# Exploring a minibinder against a TfoX/Sxy family protein

The target is a TfoX/Sxy family protein from Actinomycetes.

Target sequence: MTPRADLIERLRALLADEPSTREVSVFGGRAFMVDDKMVVSVLKDGDLLVRVDAARHDELLRRPGATQAEMGAGRTMGPGWITVSAASIAGDGLSSWLDVALEHNRATTTRRA

Starting binder sequence: MSEFMKKAERIAKYVSKEASKLSLKELKEYFKKVEKFFEENNDKDPKGEPYFLYSIGKLDDLIDKKEAEEQ

Folding the sequences together gives this model.
Amino acid sequence: MTPRADLIERLRALLADEPSTREVSVFGGRAFMVDDKMVVSVLKDGDLLVRVDAARHDELLRRPGATQAEMGAGRTMGPGWITVSAASIAGDGLSSWLDVALEHNRATTTRRA
Amino acid sequence: MSEFMKKAERIAKYVSKEASKLSLKELKEYFKKVEKFFEENNDKDPKGEPYFLYSIGKLDDLIDKKEAEEQ
């Protein structure tokens, strides 16, 4: 199993208890949606895009393997969008990053009320 | 730059600057159109990947805000 395929299966297992999960496949990657909002995406290159609270962006950038998510052509996606290297989440790091993403996702959904 | 990439850029710019003016119904319909556009062009230039993810994620945020305002 390739590292990207393994990451996708690990995310499916970690999200198994989330009641409203779906996946979107484009450009060879896989975006994971909870309550129709993106929480993480496995990128075409095998890294993980993570959506986080913008207020925690600088703090979370200090984690191993974390970088500012790039749009291309010298542009970034801005605060709240972090790319995490595949190597840094090969172990237990994946569940920690997913917890951060889910915390943000749930906080946004709860505020709708 | 390809025509696909030009449109992907226009979509991301519209989402970041103008889409907040749409109603909830319009946002949900636009979300589907954007998702379909990227899915139909998923074999095109892979540099489109960050534009897809950014556009969808920002539209998620906008829809969530509009739903909260209506609850």

All structures here, and the binding outcomes drawn from them, are computed rather than measured.

## Round 1: F38Y

Does F38Y, in the binder's second helix, make a difference?

It is predicted to be neutral. Either ring rests against target F27, and the hydroxyl finds no partner. The starting binder remains the template, the best design so far.

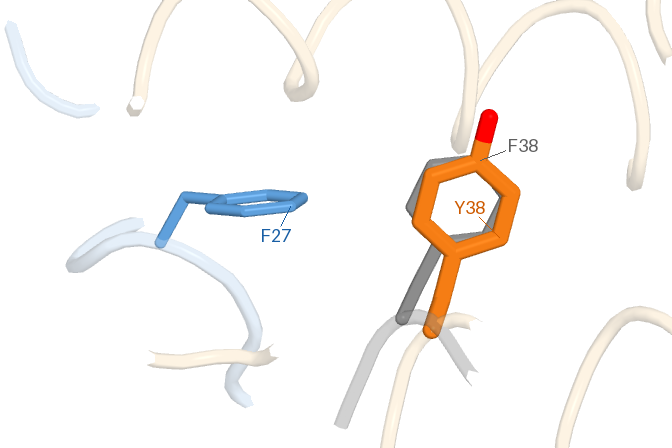
F38Y beside target F27, with the old side chain gray, the new orange and the target blue. Each close-up shows one of several predicted models, with close polar atoms joined by dashes; a bond that most other predictions lack is treated as absent in the text.

## Round 2: E49W and Y54V

What do E49W and Y54V do in the third helix?

Their predicted effect is strongly negative, so both are dropped. Tryptophan reaches target V26 and G29 but forfeits glutamate's hydrogen bond to the target K44 backbone. Valine keeps target M71 and M77 but loses W81. Either loss could matter.

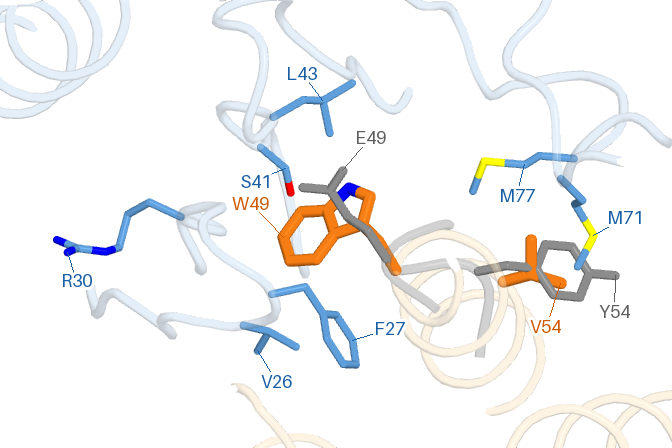
E49W and Y54V among target V26, F27, L43, M71 and M77.

## Round 3: F52Y

How does F52Y fare in the same helix?

This replacement is predicted to be beneficial and enters the template. Both rings lie against target V26 and F27, so local contacts leave the gain unexplained. Farther away, binder D61 acquires a salt bridge with target K37.

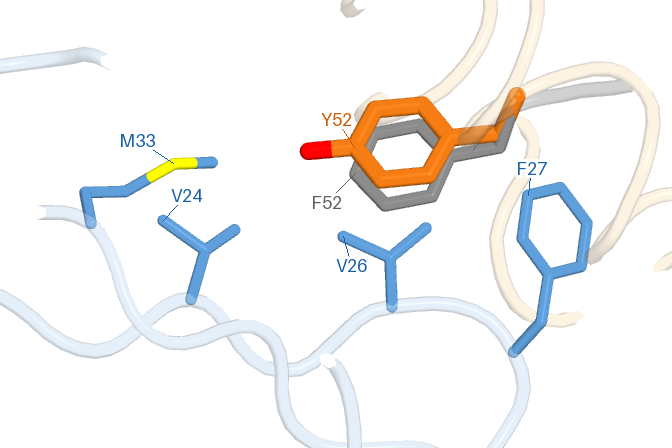
F52Y near target V24, V26, F27 and M33.

## Round 4: F31Y and P50G

What follows from pairing F31Y in helix 2 with P50G in helix 3?

The predicted effect is positive, and both carry forward. Neither residue at binder position 31 steadily contacts the target. Proline sits against target M71, whereas glycine only grazes M71 and M77. Glycine may free the backbone to adjust, but neither replacement is tested alone here.

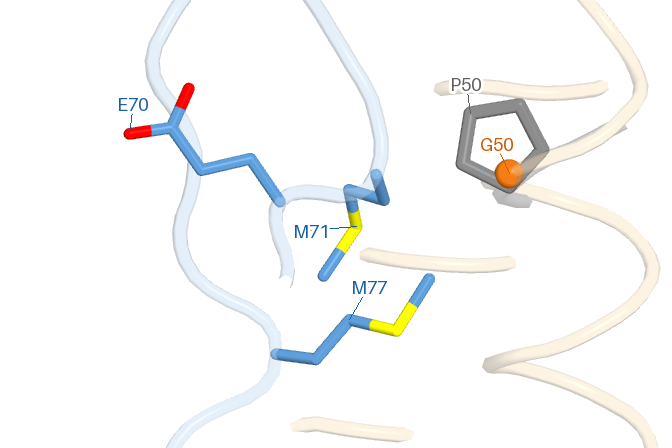
P50G beside target E70, M71 and M77.

## Round 5: E9D and E39L

What about E9D in helix 1 with E39L in helix 2?

Predicted binding is essentially unchanged, and the template stays. Neither glutamate has a stable target partner. Aspartate forms a salt bridge with target R75, while leucine skims target V24, S25 and V26. Binder K13 also nears that arginine, and their like charges may offset the gain.

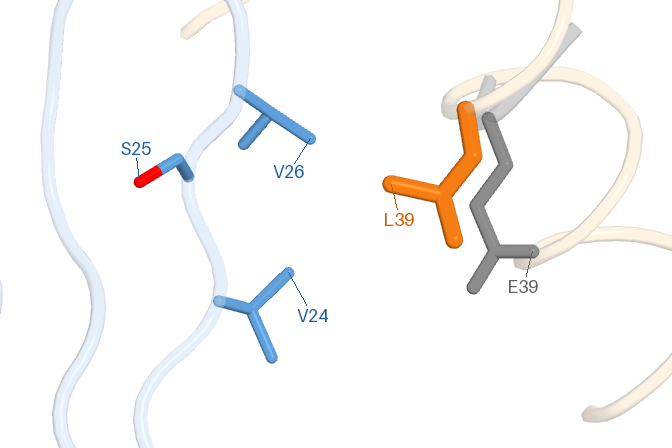
E39L alongside target V24, S25 and V26.

## Round 6: G50P and Y52F

What happens when G50P and Y52F restore two starting residues?

The pair is predicted to be neutral and is not adopted. Proline settles back against target M71, while phenylalanine keeps target V26 but loses F27. This variant differs from the start only by F31Y, hinting that binder Y31 contributes indirectly and that G50 and Y52 are dispensable at this stage.

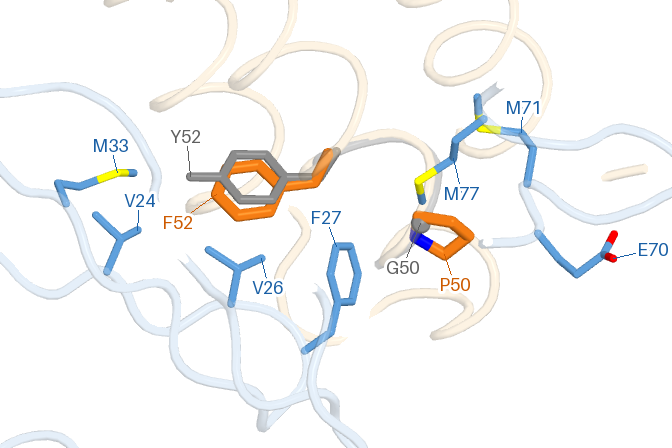
G50P and Y52F with target V26, F27, M71 and M77.

## Round 7: D45Y and G50W

How does the binder respond to D45Y in its loop together with G50W?

The predicted effect is sharply negative, and neither is kept. Binder position 45 only brushes target F27 either way. Tryptophan presses against target M71 and M77, but binder P46 loses target K44. The added bulk may displace the start of helix 3.

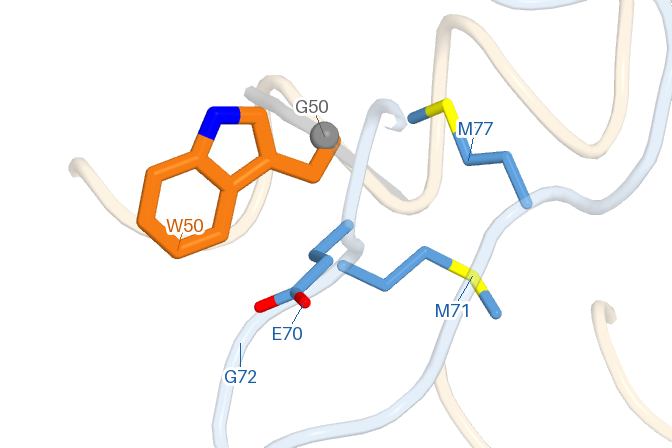
G50W near target E70, M71, G72 and M77.

## Round 8: K44F and G48D

Where do K44F in the binder's loop and G48D in helix 3 lead?

They are predicted to be highly deleterious and are discarded. Phenylalanine reaches target F27, which lysine does not, while aspartate loses glycine's faint contact with that ring. A charged side chain may fit poorly here, though the contacts do not settle the cause.

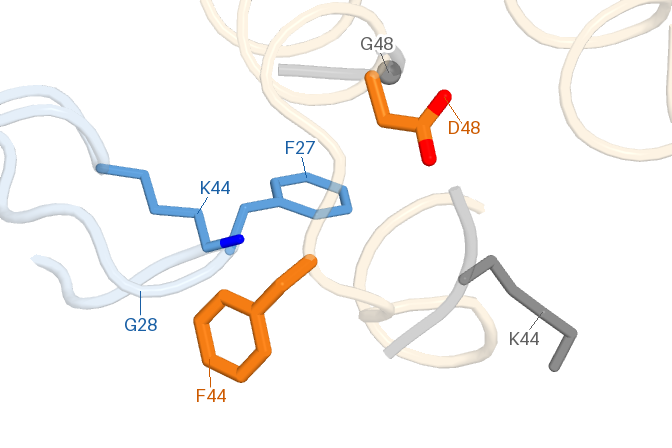
K44F and G48D near target F27, G28 and K44, with the old binder overlaid on the new pose.

## Round 9: E39L and D61N

What does E39L do when paired with D61N in helix 3?

Together they have a positive predicted effect and join the template. Unlike glutamate, leucine nestles against target V24 and V26, a hydrophobic match. Asparagine trades aspartate's salt bridge with target R51 for hydrogen bonds to both R51 and W81. Binder G50 also gains a backbone hydrogen bond with target G72. The credit cannot be divided between the replacements.

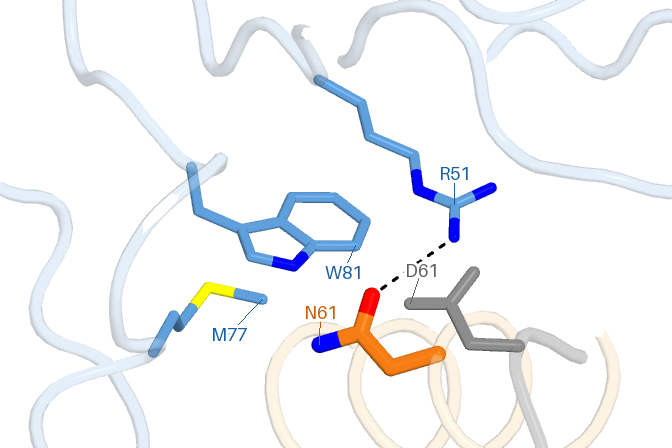
D61N beside target R51, M77 and W81.

## Round 10: L39W and E49W

What comes of introducing two tryptophans, L39W and E49W?

A large negative effect is predicted, so the template stands. Binder W39 retains target V24 but loses V26. Binder W49 gains target V26 but gives up glutamate's hydrogen bond and salt bridge with target K44. As in round 2, hydrophobic bulk may not repay lost polar contacts.

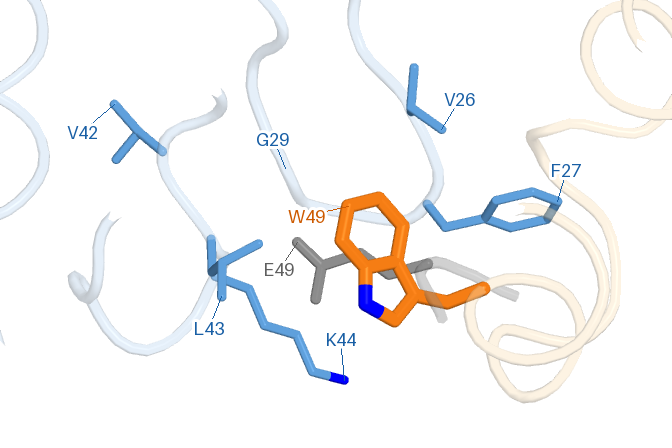
E49W among target V26, F27, L43 and K44.

## Round 11: N41F and N42L

How do N41F and N42L play out where helix 2 meets the loop?

The combination is predicted to be strongly deleterious and is set aside. Phenylalanine loses a marginal contact with target F27. Binder N42 lies against target V26 and hydrogen-bonds to the F27 backbone, while leucine merely skims that stretch. Losing this polar anchor is a plausible cause.

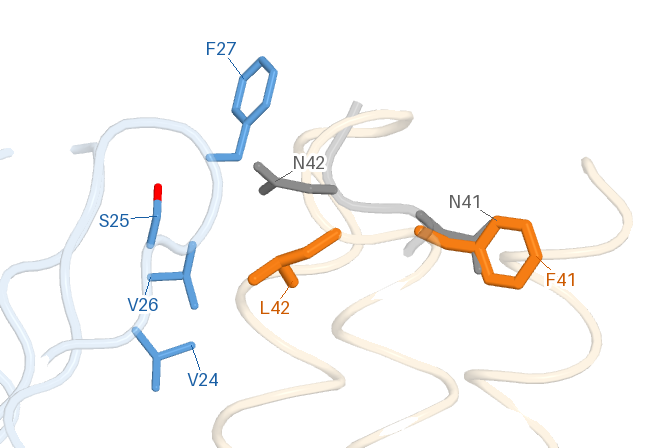
N41F and N42L near target V24, S25, V26 and F27.

## Round 12: N42K and I56V

And what of N42K, combined with I56V in helix 3?

The predicted effect is negligible, leaving the template as it is. Lysine preserves the contact with target V26 and bonds to the F27 backbone through its own backbone, which may explain the tolerance. The shorter valine largely withdraws from target M38 at no evident net cost.

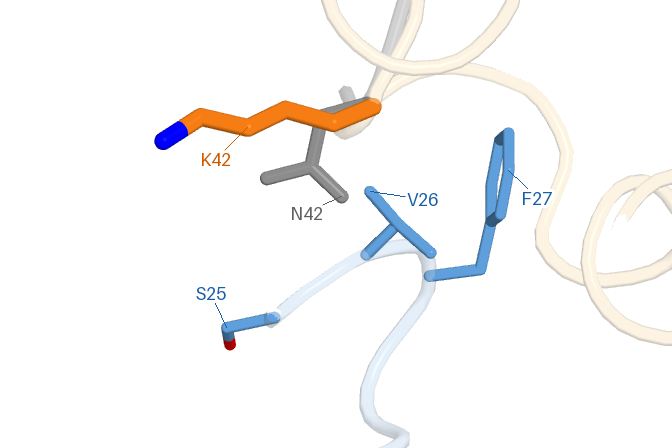
N42K beside target S25, V26 and F27.

## Round 13: K13D

Does reversing a charge in helix 1 with K13D matter?

It is predicted to be neutral and is not retained. Aspartate turns a glancing contact with target R75 into a salt bridge. However, the backbone bond between binder G50 and target G72 disappears, possibly cancelling the benefit.

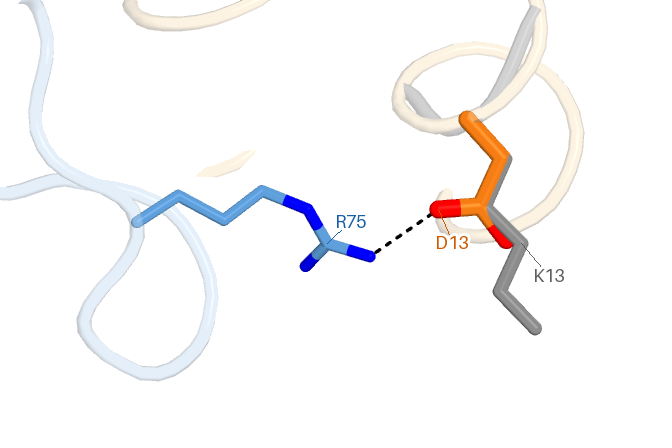
K13D next to target R75.

## Round 14: E9D

What does E9D do on its own?

Predicted binding hardly moves, so the template keeps glutamate. By now binder E9 already forms a salt bridge with target R75, and the shorter acid simply reproduces it.

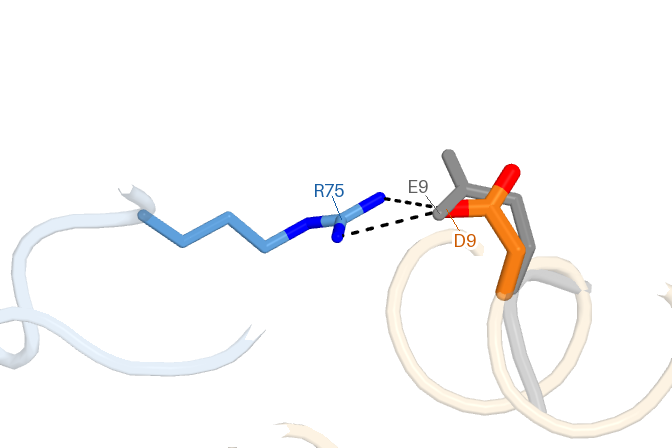
E9D next to target R75.

## Round 15: E49Y and K58M

How do E49Y and K58M fare in helix 3?

They are predicted to be beneficial and become part of the template. Tyrosine gives up glutamate's bonds to target K44, but covers target V26, F27, G29 and L43 and hydrogen-bonds to the backbones of R30 and V42. It thus offers a ring plus the polar anchoring that tryptophan lacks here. Methionine loses lysine's hydrogen bond to target M77, stays against that residue and adds W81. Either replacement could drive the gain.

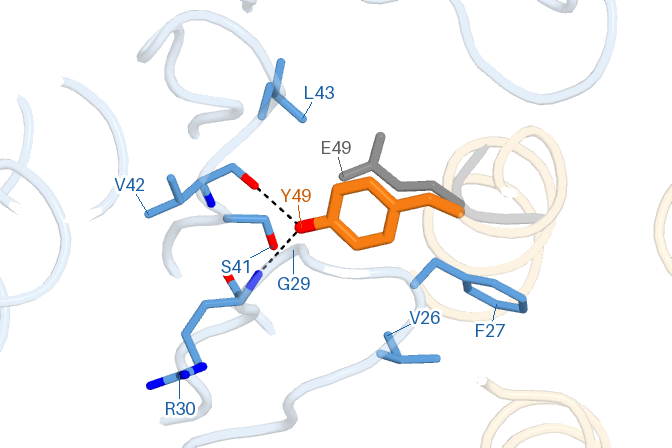
E49Y among target V26, F27, G29, R30, V42 and L43.

## Round 16: N41M and Y49V

What results from N41M together with Y49V?

The predicted effect is heavily negative, and both are rejected. Methionine, like asparagine, only grazes target F27. Valine keeps that ring but loses tyrosine's other contacts, including both hydrogen bonds, making Y49V the likelier cause.

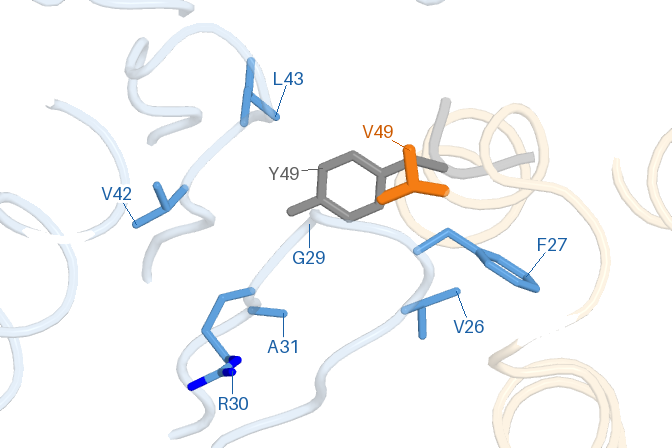
Y49V among target V26, F27, G29, R30, V42 and L43.

## The resulting design

The best design is the round 15 template, carrying F31Y, E39L, E49Y, P50G, F52Y, K58M and D61N. Its predicted binding is far better than the starting binder's, and its interface is modelled with confidence.

Final sequence: MSEFMKKAERIAKYVSKEASKLSLKELKEYYKKVEKFFLENNDKDPKGYGYYLYSIGMLDNLIDKKEAEEQ

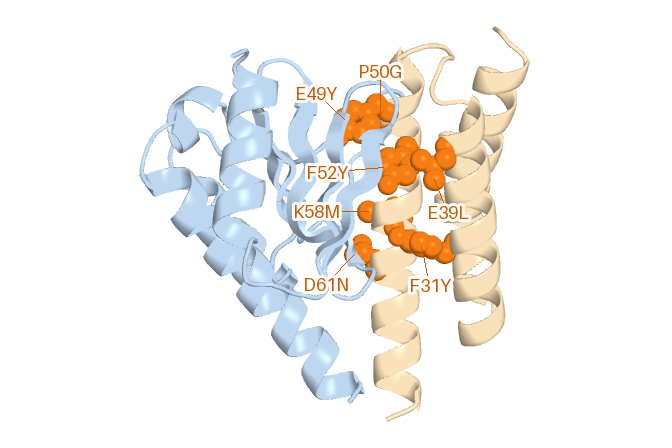
The final complex, with the target pale blue, the binder pale orange and side chains that differ from the start as orange spheres.

## What does this target want from a binder?

The predictions favor hydrophobic cover for target V26 and F27, supplied by binder F4, F38, L39, Y49 and Y52, combined with hydrogen bonds to the nearby target backbone. Tyrosine at binder position 49 does both jobs, while asparagine or lysine at 42 maintains a backbone bond.

Along helix 3, they favor a compact residue at 50, either glycine or proline, and nonpolar surfaces at 53, 54 and 58 facing target M38, M71, M77 and W81. Farther along, the modelled interface turns polar: binder N61 bonds to target R51 and W81, and binder D64 and E67 pair with target K37, R51 and R112.

The predictions disfavor designs with tryptophan or valine at binder position 49, tryptophan at 50, leucine at 42 or aspartate at 48, although each appears only alongside another replacement. Extra salt bridges to target R75 bring no predicted gain, and added bulk is best avoided where it costs a hydrogen bond to the target backbone around F27 without supplying another.